# Fitting a minibinder to a GNAT family acetyltransferase

The binder covers a patch of helix, strand and loop on a putative GNAT family acetyltransferase from Hyphomicrobiales, where charged side chains lie among leucines and a phenylalanine.

Target: MIIRDATRDDASAACAVLRASIIELCEADHRGHPDILGRWLANKTPEIVASWADGQRRSLLVAVEEGTILAVGGLAHPGEITANYVSPQARFRGVSSAMVAVLEQRAAALGAREIELLSTETAHRFYLARGYLDVGPPTGKFGTAASYPMRKILAAP

Starting binder, 87 residues: MEKIQERYELDGQKYYAFFDSEADLEAYKSMLNDPEFKRMVGEFKAANGADSVSELSPLELLRLEEAMEEFLRKNYGRDGASFSFVN

Modelled complex:
């Protein structure tokens, strides 16, 4: 398995992983509610995903094994994790942990002293276990899934 | 009671707006034409190094949602509107 920057050729497959992960693995967040799910998926299109790989303000990463994308990770420069979604077929293999480690290393290389993110309900315990702390109450709005604002202070060099 | 919901776009960035009442919706419509609101959005973009709202990250968009809600509270006396950017 290798984690690398996505190219435009990855956009369609990366989008499929994002959508499948949200639909199949984030039940705690959308609870099958068609409006919540529809709003969450509305900007998960190959065209929009390709725009996240532009590299100036954002990095989009893919975890790849034997030509198959196993996960998609996103970083808004310098230190906000914007995505960490694993394929339903690649769960329980440490892929999400490897992606977070790479995203953190990338953020540190860009000068970040801390990482911030908005966690899903589904991923909240995953981030707690990796040293992230809540920085406020979960944010929830009528007709949308809740988000958990979190941060982690990166170790000094 | 179901909230009124609408789909909107700000500076190239799509979002959903939810209103407790028609009065909240009308205040929101007034806010969109308010020069002070337009100035706040411009200052928000500049503070985050963005040329458009569509360049903002999910956390920056959440902060903008909060700023829009606070604008309605402070300038229109309404607290029944909420916003959610498509992220």
């Amino acid at each position: 398995m290798i984690i690398r920057d996505a190219t435009r050729d990855d956009a369609s497959a990366a989008c499929a992983v994002l959508r499948a992960s949200i639909i199949e693995l984030c039940e705690a967040d959308h609870r099958g509610h068609p409006d919540i799910l529809g709003r969450w998926l509305a900007n998960k299109t190959p065209e929009i995903v390709a725009s996240w790989a532009d590299g100036q303000r954002r990095s989009l990463l893919v975890a790849v094994e034997e030509g198959t994308i196993l996960a998609v990770g996103g970083l808004a420069h310098p230190g906000e994790i914007t995505a960490n979604y694993v394929s339903p077929q690649a769960r329980f293999r440490g892929v999400s942990s490897a992606m977070v480690a790479v995203l953190e290393q990338r953020a540190a290389a860009l000068g970040a002293r801390e990482i911030e993110l908005l966690s899903t309900e589904t991923a909240h315990r995953f981030y707690l276990a990796r040293g992230y702390l809540d920085v406020g109450p979960p944010t929830g709005k009528f007709g949308t899934a809740a988000s958990y604002p979190m941060r982690k202070i990166l170790a000094a060099p | 009671m179901e909230k009124i919901q609408e789909r909107y776009e700000l500076d190239g960035q799509k979002y959903y707006a939810f209103f407790d009442s028609e009065a909240d919706l009308e205040a929101y419509k007034s806010m969109l034409n308010d020069p002070e609101f337009k100035r706040m959005v411009g200052e928000f973009k500049a503070a985050n190094g963005a040329d458009s709202v569509s360049e903002l990250s999910p956390l920056e968009l959440l902060r903008l949602e909060e700023a829009m809600e606070e604008f309605l509270r402070k300038n229109y006396g309404r607290d029944g509107a909420s916003f959610s950017f498509v992220n």

All structures and effects here are computed predictions, plausible but untested by experiment. Each mutant is built on the baseline, the best design so far. Swapped residues belong to the binder, and their contact partners to the target.

## Phe18 to Gln, Leu59 to Ile, Ser84 to Met

Strand residue Phe18 touches target Arg39, Phe142 and Thr144, helical Leu59 lies against Glu80, Glu116, Leu117 and Leu118, and strand residue Ser84 meets Lys141. What do these swaps do?

Result: Predicted affinity is about the same, and the baseline stays. Gln18 keeps only Phe142, Met84 moves to Thr144, and Ile59 preserves leucine's contacts. Losses and gains may cancel.

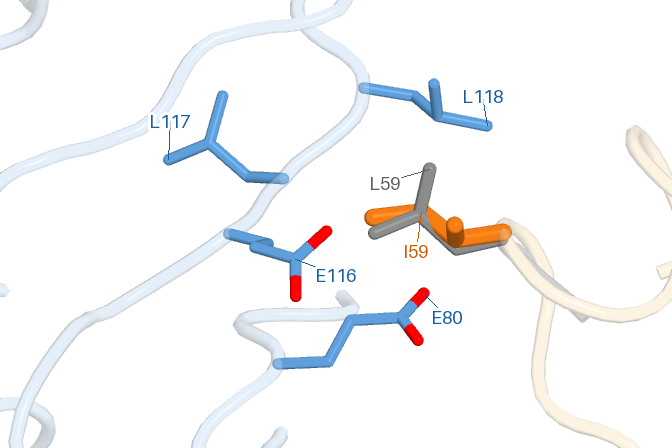
Leu59 to Ile, with the old side chain gray, the new one orange, and target Glu80, Glu116, Leu117 and Leu118 blue. Each close-up shows one of several predicted models, with close polar atoms joined by dashes; only those that persist from model to model count as bonds in the text.

## Leu59 to Arg, Glu69 to Arg

In the third helix, Leu59 rests against the target's leucines and Glu69 forms a salt bridge with Lys141. How do two arginines fare?

Result: Predicted affinity decreases. Arg59 pairs with target Glu116, but Arg69 loses Lys141, probably because like charges repel.

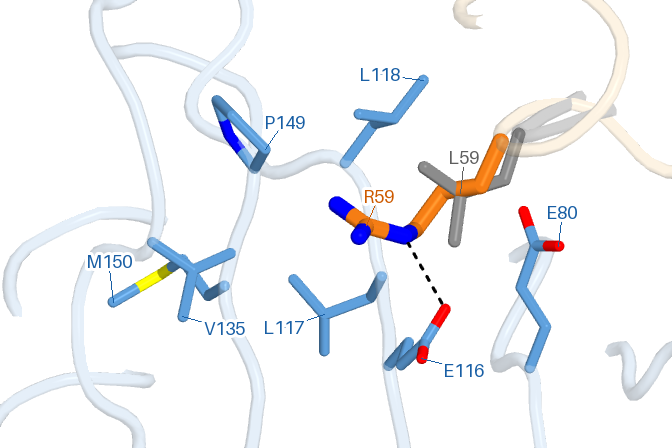
Leu59 to Arg near target Glu80, Glu116, Leu117 and Leu118.

## Gln5 to Glu, Tyr16 to Phe

Both strand residues meet target Arg39, Gln5 through a hydrogen bond and Tyr16 through packing. Does adding a charge and removing a hydroxyl matter?

Result: Predicted affinity holds roughly steady, so neither swap is kept. Glu5 forms a salt bridge with Arg39 and Phe16 still packs there, but lost contacts with target Thr144 and Leu117 may offset any benefit.

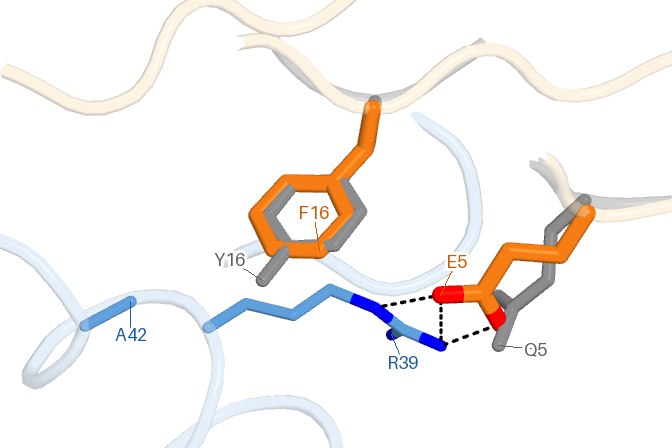
Tyr16 to Phe and Gln5 to Glu beside target Arg39 and Ala42.

## Lys3 to Arg, Phe18 to Tyr, Glu60 to Asp

Loop residue Lys3 shares target Phe142 with binder Phe18, while helical Glu60 grazes Arg57 and Glu80. What follows from three conservative swaps?

Result: Predicted affinity is far lower. The binder cannot be placed reliably, so contacts offer no explanation.

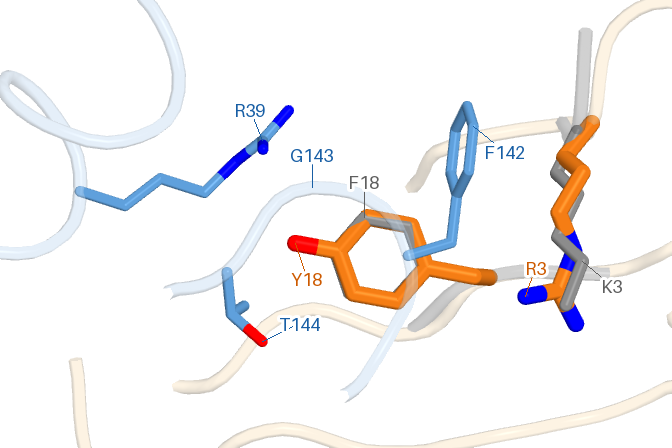
Phe18 to Tyr and Lys3 to Arg, overlaid on the earlier pose near target Arg39, Phe142 and Thr144.

## Phe18 to Val, Ala50 to Gln, Ser84 to Val

Phe18 spans target Arg39, Phe142 and Thr144, loop residue Ala50 brushes Arg57, and Ser84 touches Lys141. Which way does this mutant go?

Result: Predicted affinity is lower. Val84 adds Thr144 and Gln50 remains marginal, while Val18 scarcely reaches Phe142 and binder Gln5 loses its hydrogen bond. A looser fit around target Arg39 may contribute.

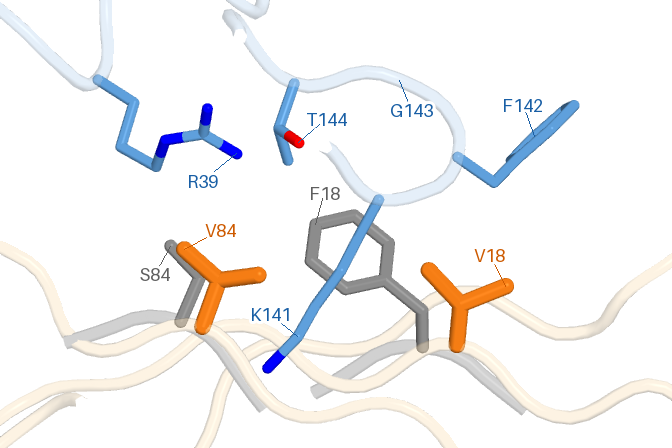
Ser84 to Val and Phe18 to Val with target Arg39, Lys141, Phe142 and Thr144.

## Gln5 to Glu, Glu55 to Asp, Leu59 to Ile

Gln5 hydrogen-bonds to target Arg39, loop residue Glu55 has a backbone hydrogen bond with Arg57, and Leu59 has one with Glu80. What does this combination do?

Result: Predicted affinity increases, making this mutant the baseline. Glu5 forms its salt bridge, while Asp55 and Ile59 retain the earlier contacts. Two of these swaps also appear in neutral mutants, and the contacts do not clearly explain the gain.

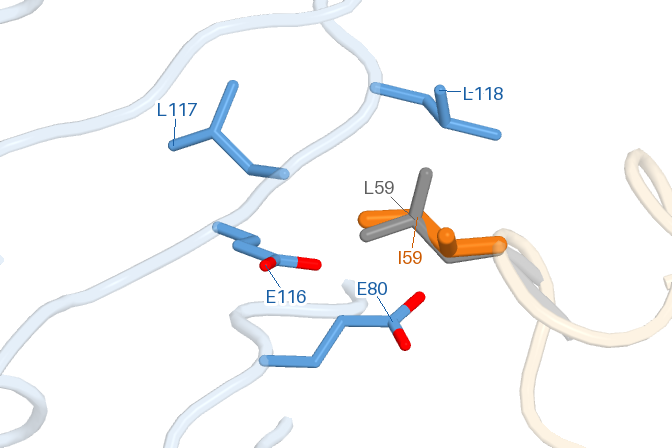
Leu59 to Ile against target Glu80, Glu116, Leu117 and Leu118.

## Phe18 to Tyr, Ile59 to Ala, Asn87 to Gln

Phe18 contacts target Arg39 and Phe142, Ile59 covers the leucine patch, and terminal Asn87 skims Asn43 and Lys44. How does resizing all three turn out?

Result: Predicted affinity decreases sharply, with no dependable pose. Alanine may remove useful packing, though Tyr18, present in another steep drop, is also suspect.

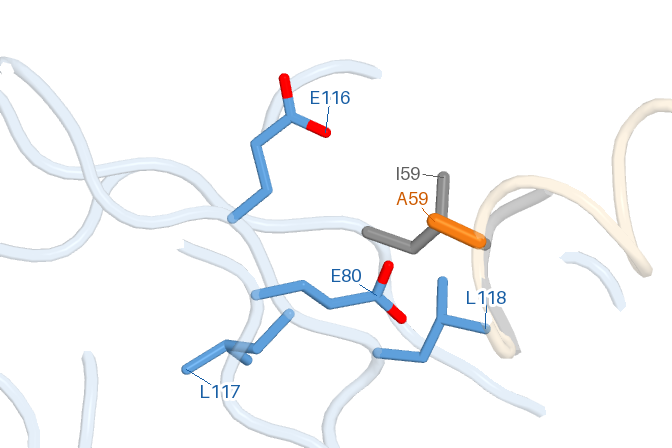
Ile59 to Ala, overlaid on the earlier pose by target Glu80, Glu116, Leu117 and Leu118.

## Phe18 to Leu, Ser84 to Leu

Phe18 lies against target Arg39 and Phe142, and Ser84 now only grazes Thr144. What do two leucines bring?

Result: This mutant has lower predicted affinity. Both leucines reach Phe142 and Leu84 also meets Thr144, but Leu18 misses Arg39. Binder Lys3 and Leu62 lose contacts too, suggesting a shifted fit.

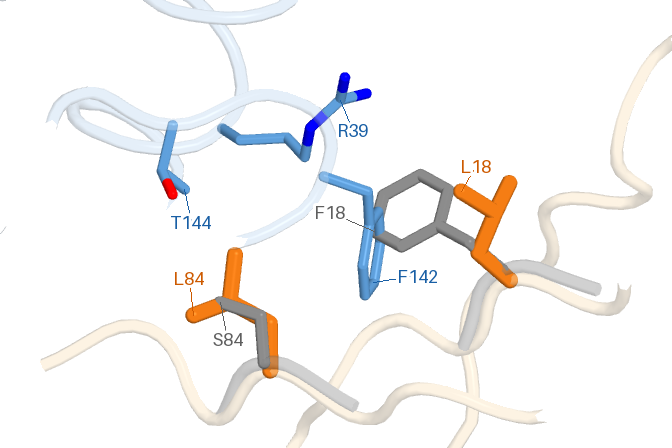
Phe18 to Leu and Ser84 to Leu near target Arg39, Phe142 and Thr144.

## Lys14 to Ile, Pro58 to Asn

Strand residue Lys14 has no lasting partner, and Pro58, at the start of the third helix, touches target Thr82. What happens when both change?

Result: Predicted affinity is higher, and both swaps join the baseline. Ile14 packs against target Asn43, while Asn58 makes backbone-mediated hydrogen bonds with Glu80 and Thr82. Unlike proline, asparagine can donate hydrogen bonds, which may help, although neither swap is tested alone.

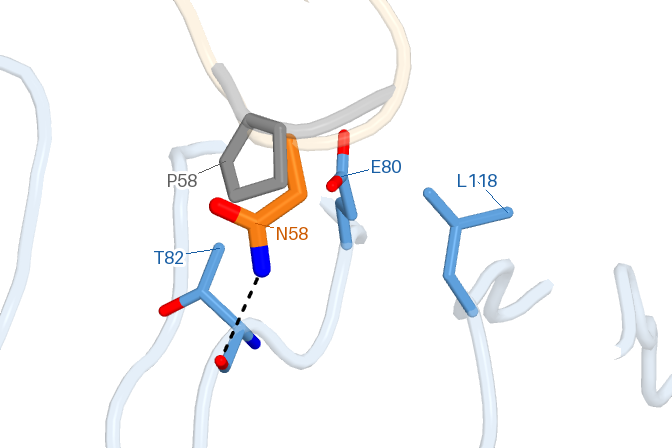
Pro58 to Asn with target Glu80, Thr82 and Leu118.

## Lys3 to Leu, Ile14 to Met, Tyr16 to Arg

Lys3 touches target Phe142, Ile14 meets Asn43, and Tyr16 rests on Arg39 and Ala42. How does this mutant compare?

Result: Predicted affinity is much lower, and the pose is uncertain. Repulsion between binder Arg16 and target Arg39 is one possible cause.

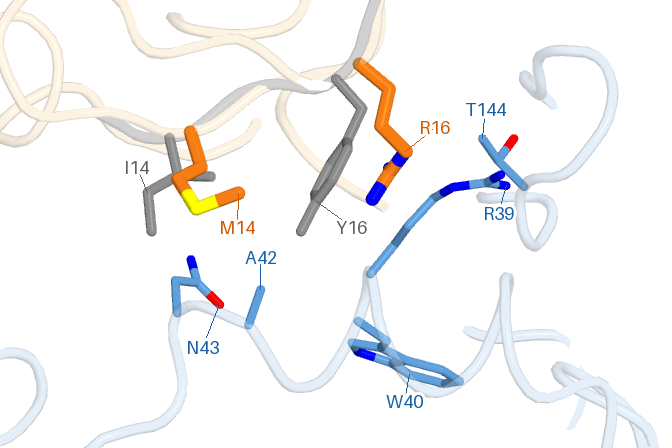
Tyr16 to Arg and Ile14 to Met near target Arg39, Trp40, Ala42 and Asn43.

## Lys3 to Ile, Asp55 to Trp, Glu60 to Ser

Lys3 sits on target Phe142, while Asp55 has a backbone hydrogen bond with Arg57, which Glu60 brushes. What does removing three charges do?

Result: Predicted affinity decreases. Ile3 keeps Phe142 and Ser60 has no steady partner. Trp55 spreads over target Asp54, Arg57 and Arg58, but binder positions 48 and 55 lose their hydrogen bonds to Arg57. Bulk seems a poor substitute for polar contacts here.

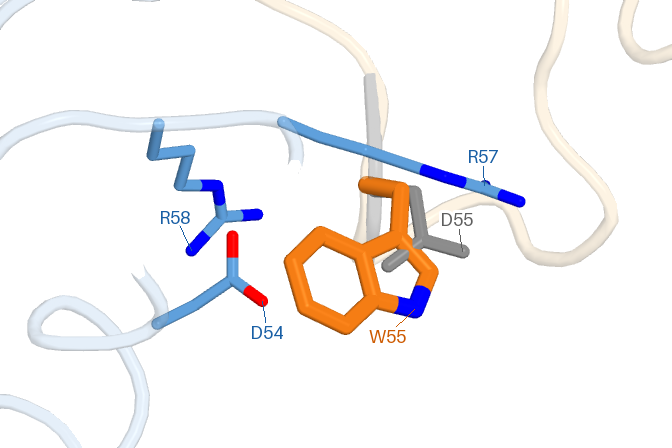
Asp55 to Trp beside target Asp54, Arg57 and Arg58.

## Glu5 to Lys, Ile14 to Val, Leu56 to Phe

Glu5 pairs with target Arg39, Ile14 contacts Asn43, and loop residue Leu56 just reaches Arg58. What comes of one charge reversal and two size changes?

Result: A large decrease in predicted affinity follows. Lys5 rests on target Phe142, while Val14 and Phe56 make no stable contact. Replacing the Arg39 salt bridge with like charges probably contributes.

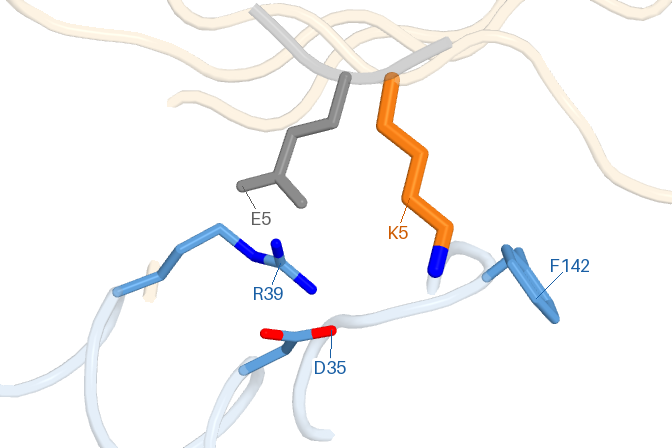
Glu5 to Lys among target Asp35, Arg39 and Phe142.

## Ser57 to Met, Leu62 to Asn

Loop residue Ser57 hydrogen-bonds to target Glu80, and helical Leu62 touches Leu118 and Thr139. What if polar and nonpolar trade places?

Result: Predicted affinity is far lower. Met57 merely leans on Glu80, and Asn62 trades its packing for a hydrogen bond to Lys141. Binder Asn48, Asp55 and Asn58 also lose hydrogen bonds, suggesting wider disruption.

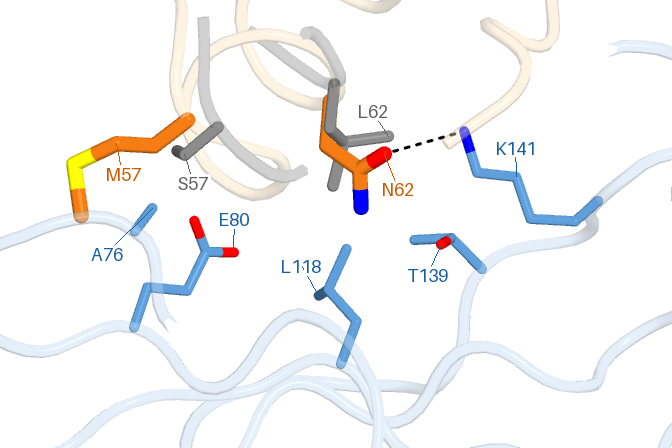
Ser57 to Met and Leu62 to Asn with target Glu80, Leu118, Thr139 and Lys141.

## Tyr16 to Phe, Leu62 to Arg, Ser84 to Glu

Tyr16 covers target Arg39 and Ala42, Leu62 meets Leu118 and Thr139, and Ser84 skims Thr144. How do one less hydroxyl and two new charges fare?

Result: Predicted affinity increases, and all three swaps enter the baseline. Phe16 keeps tyrosine's contacts. Arg62 retains Leu118 and hydrogen-bonds to Ser147, while Glu84 lies along Lys141 and Phe142 and hydrogen-bonds to Thr144. These long side chains may help by combining packing with polar tips.

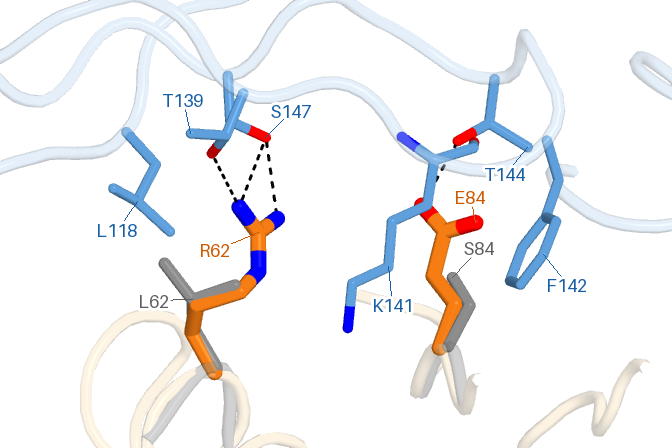
Leu62 to Arg and Ser84 to Glu near target Leu118, Lys141, Phe142, Thr144 and Ser147.

## Phe18 to Gln, Asn48 to Val, Asp51 to Glu

Phe18 touches target Arg39 and Phe142, helical Asn48 has a backbone hydrogen bond with Arg57, and loop residue Asp51 has no steady partner. What changes?

Result: Predicted affinity is essentially unchanged, and the baseline stands. Val48 keeps the backbone bond and Glu51 stays free. Gln18 loses Arg39, perhaps offset by a new salt bridge between binder Glu60 and target Arg57.

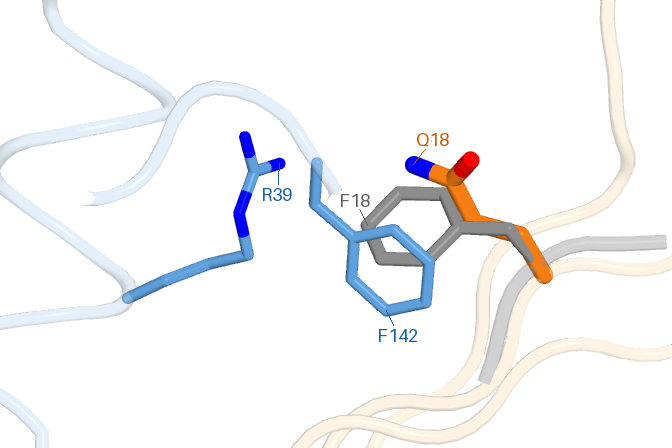
Phe18 to Gln beside target Arg39 and Phe142.

## What this target wants from a binder

The best design carries the new residues Glu5, Ile14, Phe16, Asp55, Asn58, Ile59, Arg62 and Glu84, and its predicted affinity is far higher than the starting binder's.

Final binder: MEKIEERYELDGQIYFAFFDSEADLEAYKSMLNDPEFKRMVGEFKAANGADSVSDLSNIELRRLEEAMEEFLRKNYGRDGASFEFVN

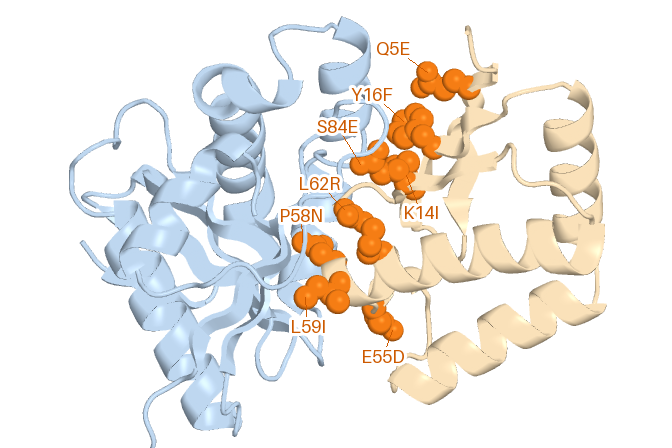
The final complex, with the target pale blue, the binder pale orange and the changed side chains as orange spheres.

Because every mutant combines swaps, individual preferences are inferences. On the binder's strands, the predictions favor an acid at position 5 and an aromatic ring at 16 facing target Arg39, isoleucine at 14 against Asn43, and glutamate at 84 beside Thr144. Position 18 accepts phenylalanine or glutamine against target Phe142.

Around the third helix, they favor hydrogen bond donors at 57 and 58 for target Glu80 and Thr82, a branched hydrophobic residue at 59, and a side chain at 62 long enough to reach target Leu118. Binder Glu65 and Glu69 pair with target Lys141, while backbone hydrogen bonds link binder positions 48, 49 and 55 to target Arg57.

The predictions argue against positive charge at binder positions 5, 16 and 69, bulk at 55 or 57, short side chains at 59 or 62, and tyrosine, valine or leucine at 18.